Designing a minibinder against a winged helix DNA-binding protein from Lichenicoccus roseus

The site on this target is a helical surface where small hydrophobic residues and aromatic rings lie among glutamates and arginines. A binder has to cover the nonpolar parts while leaving the charged groups either a partner or access to water. Every structure and outcome described here is computed, and none has been measured.

Target sequence: MCGDSIGMVEFGRRMSRLGAGWRREVDLELRHFGLTEATWRPILMLGQMEAPARQTDLARALDIESTSLVRLLDRLEQGGLIERVGDVLDRRSKRISVTPAGANLYRQVYAVCEAVGTRVLAAVSEDERRLCASIFDRIERAMLQRPADDAPDDRQRS

Starting binder, 66 residues: MTDFERLVREINRRARRAARVARRGGEEAVAEELAAAARVLSPEDFGIFSVLFFVYYRRGYGDDDD

Modelled complex:
């Protein structure tokens, strides 16, 4: 296993470990504020999504089953961090908004993520981060798009 | 980048500097740095500052040049 070249399997393994490591670093800092992953992760995701968010979109963002999300949302709503609203036009579709308390928590969670990123990325230049973001976008598109099916819509350019 | 994200980046720089000063000066310096930030920042922005400040203060975050 040479450190000078990277194969496809090792690349994927590094991505997985970095993602898990980043999440662990954030969680460790947020524990000092009395938060758990069950609270800060959904709040972080909701704050970055267009409000009000669809339940199914949140479940996908958290990589959990929709049935698991229901229990999580009950706890968040009981804690006053979110509210669930019915879609007037589609009663089977549930939407989620953060409350003022949830928005305040989002700001705090975001700040911790910024501080962690500042430390972890200290040796990575802004140009390198920009390049990585471009690479991540391409990888994400390949995994989610399955999905190049939507490419033809480019011809409908506004 | 949103206005909020830009704001956090700006406050982040202030918080790093303040935490560095406070680590050198002990608990009295902590109180001084928090008070100074509170005089300049809105209550909302101070909330962000405080979170960042204590993360850096606890960690002994590196003082490398920005």
């Amino acid at each position: 296993m040479c450190g000078d070249s990277i194969g496809m399997v090792e690349f994927g393994r590094r991505m997985s470990r970095l993602g898990a490591g980043w999440r662990r670093e954030v969680d460790l800092e947020l524990r000092h504020f009395g938060l758990t992953e069950a609270t800060w992760r959904p709040i972080l995701m909701l704050g970055q999504m267009e409000a009000p968010a669809r339940q199914t979109d949140l479940a996908r963002a958290l990589d959990i089953e929709s049935t698991s999300l229901v229990r999580l949302l009950d706890r968040l709503e009981q804690g006053g961090l979110i509210e669930r609203v019915g879609d007037v036009l589609d009663r089977r579709s549930k939407r989620i908004s953060v409350t003022p308390a949830g928005a305040n928590l989002y700001r705090q969670v975001y700040a911790v993520c910024e501080a962690v990123g500042t430390r972890v990325l200290a040796a990575v230049s802004e140009d390198e981060r920009r390049l990585c973001a471009s690479i991540f976008d391409r990888i994400e598109r390949a995994m989610l798009q399955r999905p190049a099916d939507d490419a033809p819509d480019d011809r409908q350019r506004s | 980048m949103t206005d909020f994200e830009r704001l956090v980046r700006e406050i982040n720089r202030r918080a790093r500097r303040a935490a560095r000063v406070a680590r050198r000066g002990g608990e009295e310096a902590v109180a001084e740095e928090l008070a100074a930030a509170a005089r300049v920042l809105s209550p909302e922005d101070f909330g962000i500052f405080s979170v960042l400040f204590f993360v850096y203060y606890r960690r002994g975050y590196g003082d490398d040049d920005d």

The binder initially meets the target with helix 1, helix 3 and the loop that follows. Each trial mutates the running best, which at first is the starting design.

Trial 1 pairs V51L with R58L, both in helix 3, and comes out behind in the prediction. L51 still meets target F33 and Q108 but trades A111 for V112, while binder L52 and V55 lose target A115. R58 has a salt bridge to target E29 and lies against H32, whereas leucine holds neither. Losing that charge pair is a plausible cost, though the mutations are not tested separately.

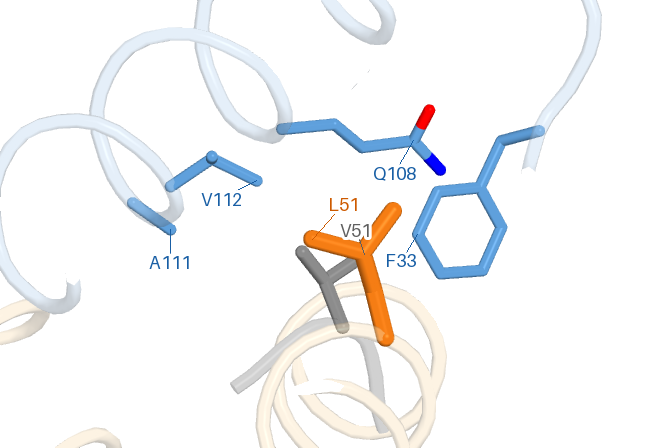
V51L with target F33, Q108, A111 and V112, showing the old side chain in gray, the new in orange and the target's residues in blue. Here and below, any dashes link polar atoms that lie close in one sampled model; the text follows the consensus of the predictions, so the two can differ.

In trial 2, R9L and R16H in helix 1 rank lower. L9 removes a positive charge near target R129 but only grazes E114. H16 gives up the arginine's contact with target T118, and binder R59 loses its salt bridge to target E25. Relieving the repulsion apparently does not cover these losses.

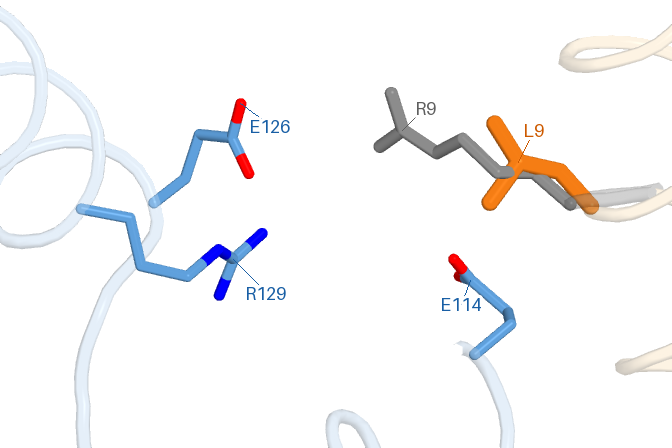
R9L with target E114, E126 and R129.

Trial 3 brings N12M in helix 1 and G47D in helix 3, and comes out far ahead in the prediction. M12 exchanges a hydrogen bond to target T118 for nonpolar contact with A115, while staying against E114. Where glycine offers no steady contact, D47 hydrogen bonds to target N104 and rests against Q108. Binder V8 also gains target A111, and F54 gains F33, although some contacts with A115 and T118 go. Either mutation could drive the gain, and both are carried forward.

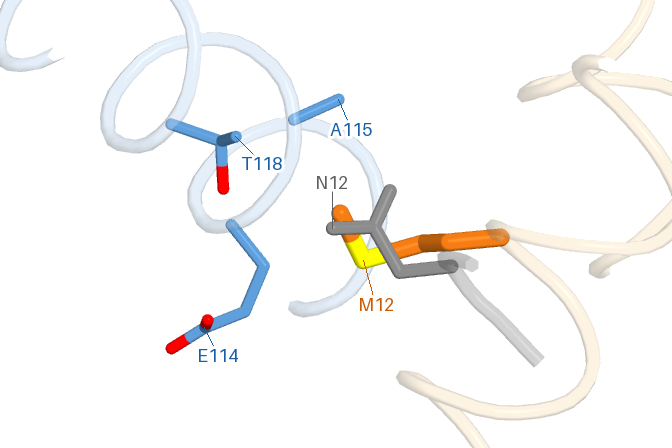
N12M with target E114, A115 and T118.

With I11L and S50R, trial 4 ranks higher and becomes the running best. Position 11 in helix 1 has no steady target contact before or after, and R50 in helix 3 merely brushes target F33. The contacts do not explain the gain, although arginine's greater helix propensity over serine might contribute.

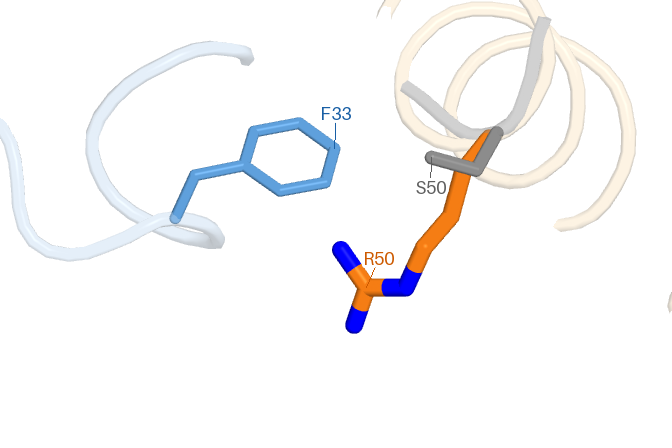
S50R with target F33.

Trial 5, R50L with R58N, is expected to hurt. L50 loses the faint touch on target F33. In the running best, R58 forms a salt bridge with target E29 and hydrogen bonds to both its backbone and H32. The shorter, neutral asparagine only skims H32. Together with trial 1, this suggests that position 58 needs reach and positive charge.

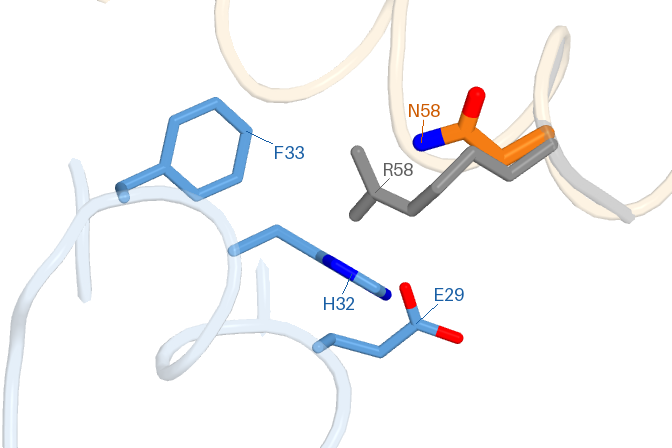
R58N with target E29, H32 and F33.

F4Y and D47R put trial 6 far behind in the prediction. Y4 in helix 1 keeps the ring against target R107 and Y110 and adds a hydrogen bond to the R107 backbone. R47, however, loses the aspartate's hydrogen bond to target N104 and hardly meets Q108. The long, positive side chain at 47 is the likelier culprit.

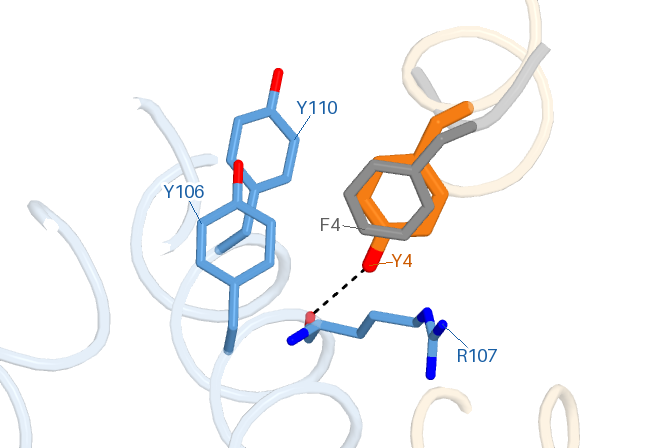
F4Y with target Y106, R107 and Y110.

Trial 7 combines V8A with V51I and ranks lower. Binder V8 spans target Y110, A111 and E114, but alanine reaches only Y110, presumably leaving helix 1 less snugly seated. I51 has the same partners as valine, target F33, Q108 and V112, so its extra carbon finds no new partner, and binder V55 shifts from V112 to F33.

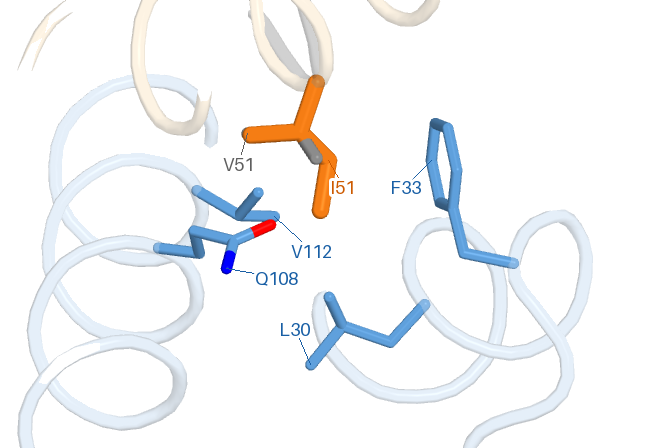
V51I with target L30, F33, Q108 and V112.

In trial 8, M12W and E44D rank much lower. The bulky W12 leaves target E114 and A115 for T118. At the start of helix 3, E44 holds target R107 through a salt bridge and a backbone hydrogen bond, and D44 keeps neither. Aspartate has the same charge but is a methylene shorter, so reach seems to matter, though tryptophan may share the blame.

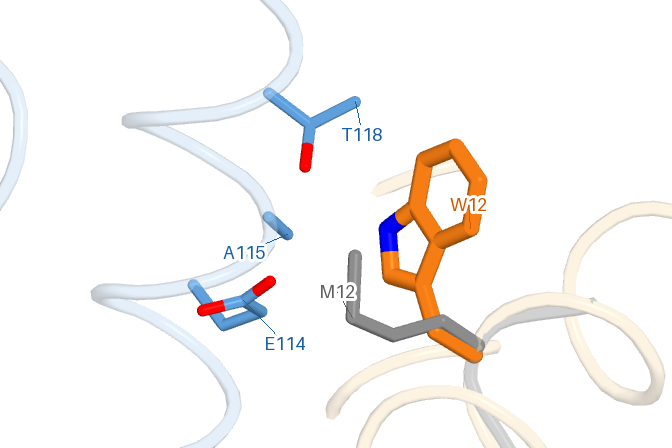
M12W with target E114, A115 and T118.

D47Q and V51F, in trial 9, come out behind in the prediction. Q47 drops the hydrogen bond to target N104 and only grazes Q108. F51 retains valine's partners and extends to target L30. That added hydrophobic contact either does not help or is outweighed by the loss at 47.

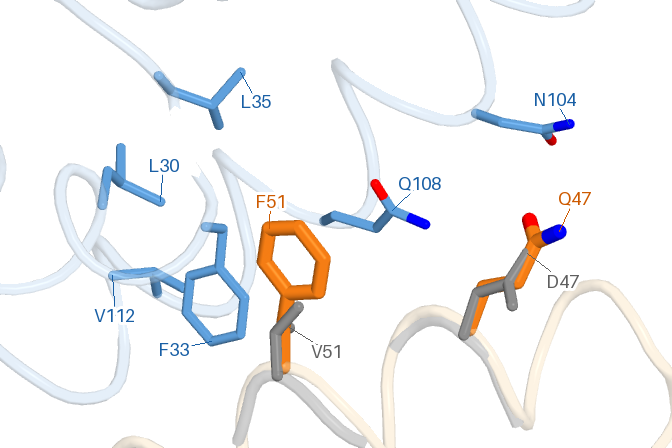
V51F and D47Q with target L30, F33, L35, N104, Q108 and V112.

Trial 10 makes R16E and V51L, and is expected to hurt. Neither residue at 16 touches the target steadily, and L51 meets the same target residues as valine. Binder I48 gains target Q108 while Y56 loses A115. The contacts give no clear cause, but both designs carrying V51L rank lower, hinting that leucine fits less well.

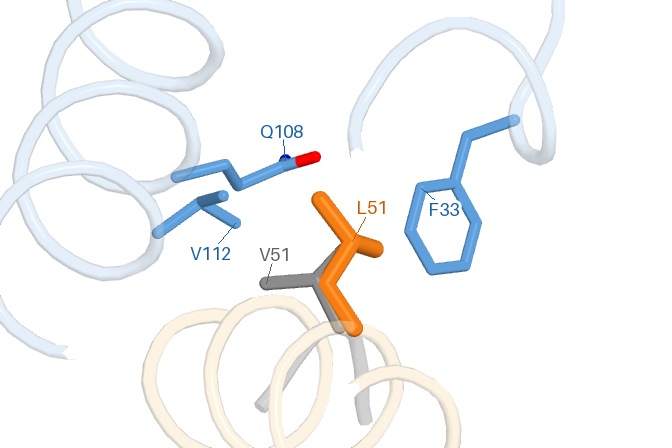
V51L with target F33, Q108 and V112.

F4L and R59A leave trial 11 about level in the prediction, and the running best stays. L4 keeps target R107 and Y110 and adds Y106. A59, in helix 3, gives up salt bridges to target E25 and E29, but also removes a positive charge beside R119. Attraction and repulsion may roughly cancel there, or the two mutations may offset each other.

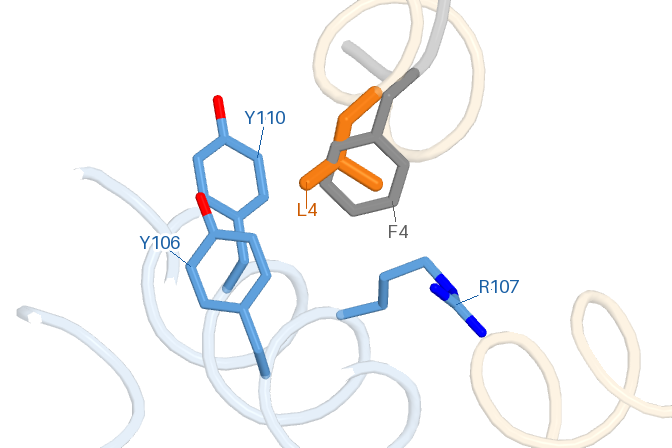
F4L with target Y106, R107 and Y110.

Trial 12, E5Q with L52P, ranks far lower. Position 5 in helix 1 just brushes target Y110 either way, and P52 still touches A111 as leucine does. Proline lacks the backbone NH that a helix needs, so distortion of helix 3 is a reasonable explanation. Elsewhere, binder V8 loses target E114, and R59 loses its contact with R119.

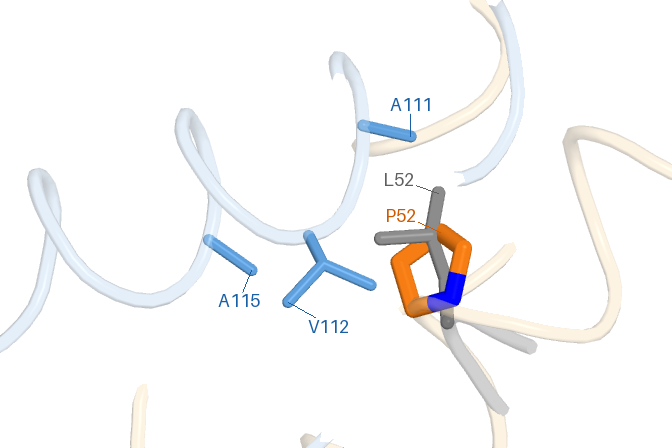
L52P with target A111, V112 and A115.

E5F and L52Y send trial 13 far behind in the prediction. The model cannot place this binder reliably, so no new contacts can be read. Since E5 is peripheral and L52 sits directly against target A111, crowding by the tyrosine is a possible cause.

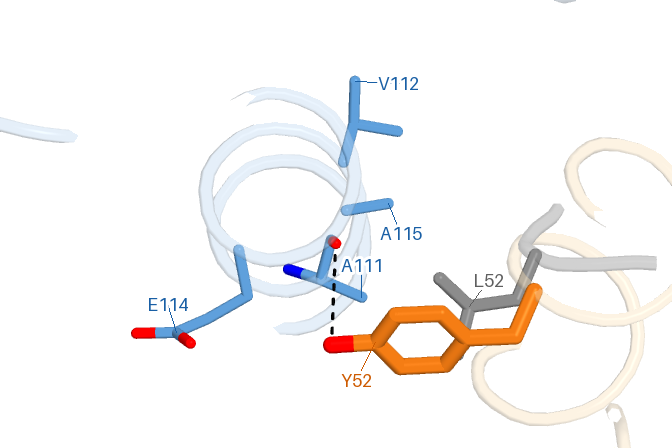
L52Y with target A111, V112, E114 and A115.

In trial 14, V51Y and Y61Q are expected to hurt a great deal. Y51 keeps valine's partners, reaches target L30 and hydrogen bonds to Q108. In the loop, Y61 lies against target R119 and hydrogen bonds to it, whereas glutamine scarcely reaches it. Losing that ring could be costly, as could forcing a large one into position 51.

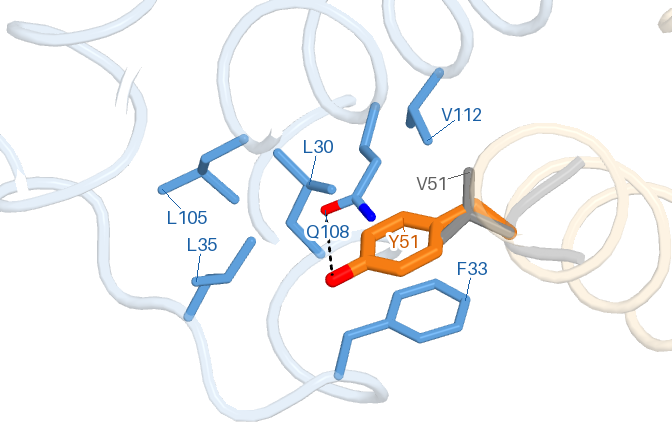
V51Y with target L30, F33, L35, L105, Q108 and V112.

Trial 15 introduces D47F and I48E in helix 3 and ranks much lower, with no dependable bound arrangement. Phenylalanine cannot supply D47's hydrogen bond to target N104, and glutamate puts a charge where I48 offers a nonpolar surface to R107. The nearby positive charge evidently does not rescue the pair.

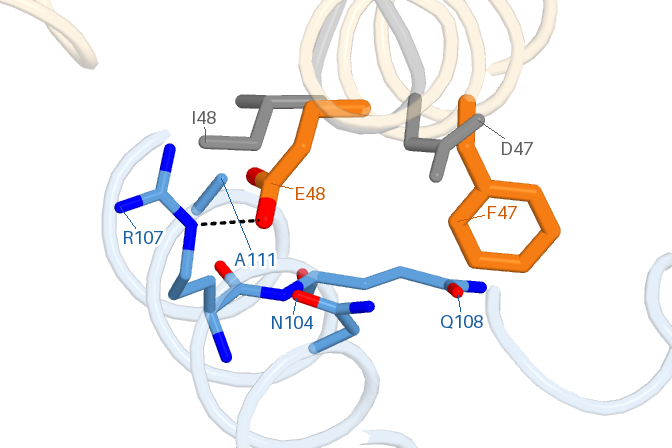
I48E and D47F with target N104, R107, Q108 and A111.

With E44F and Y56G, trial 16 comes out far behind in the prediction. F44 cannot form a salt bridge and only skims target N104 and R107. G56 removes the ring from target A115 and may loosen helix 3. Nearby, binder R58 loses its hydrogen bond to target H32, and R59 its salt bridge to E29.

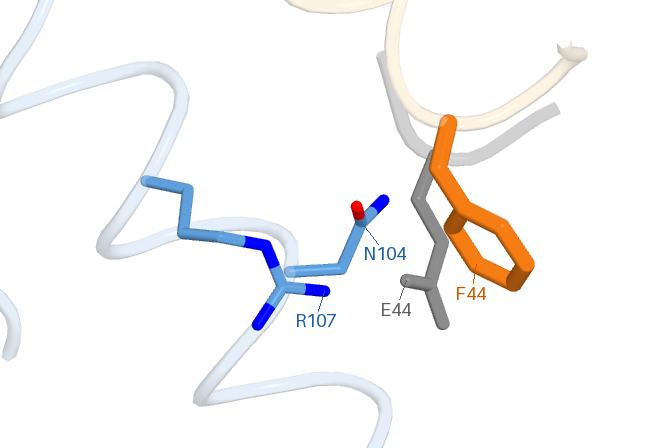
E44F with target N104 and R107.

The best design overall is the one from trial 4, carrying I11L, N12M, G47D and S50R. It ranks far higher than the start, and its predicted interface is confident.

Final binder: MTDFERLVRELMRRARRAARVARRGGEEAVAEELAAAARVLSPEDFDIFRVLFFVYYRRGYGDDDD

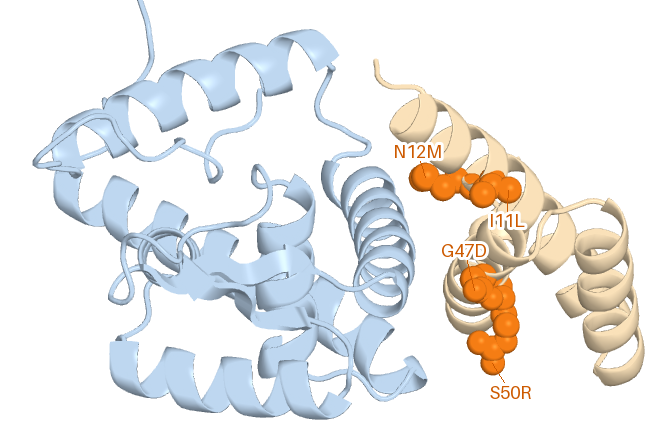
The whole final complex, with the target in pale blue, the binder in pale orange and the side chains that differ from the start as orange spheres.

The predictions favor a closely fitted hydrophobic center, with the caution that every mutation here comes paired with another. On helix 1, that means a hydrophobic residue at 4 against target R107 and Y110, valine at 8 over Y110, A111 and E114, and flexible methionine at 12 over E114 and A115. On helix 3, it means valine at 51 against target F33, Q108 and V112, and leucine at 52 on A111, supported by I48, F54, V55 and Y56.

Around that center, the predictions favor polar side chains of matching length: glutamate at 44 for target R107, aspartate at 47 for N104, arginine at 58 for E29 and H32, and tyrosine at 61 for R119. Binder R50 is worth keeping though its role is unclear, and R59 appears more negotiable. They argue against larger residues at 51, tryptophan at 12, proline or tyrosine at 52, and shortening or neutralizing the charged residues at 44, 47 and 58.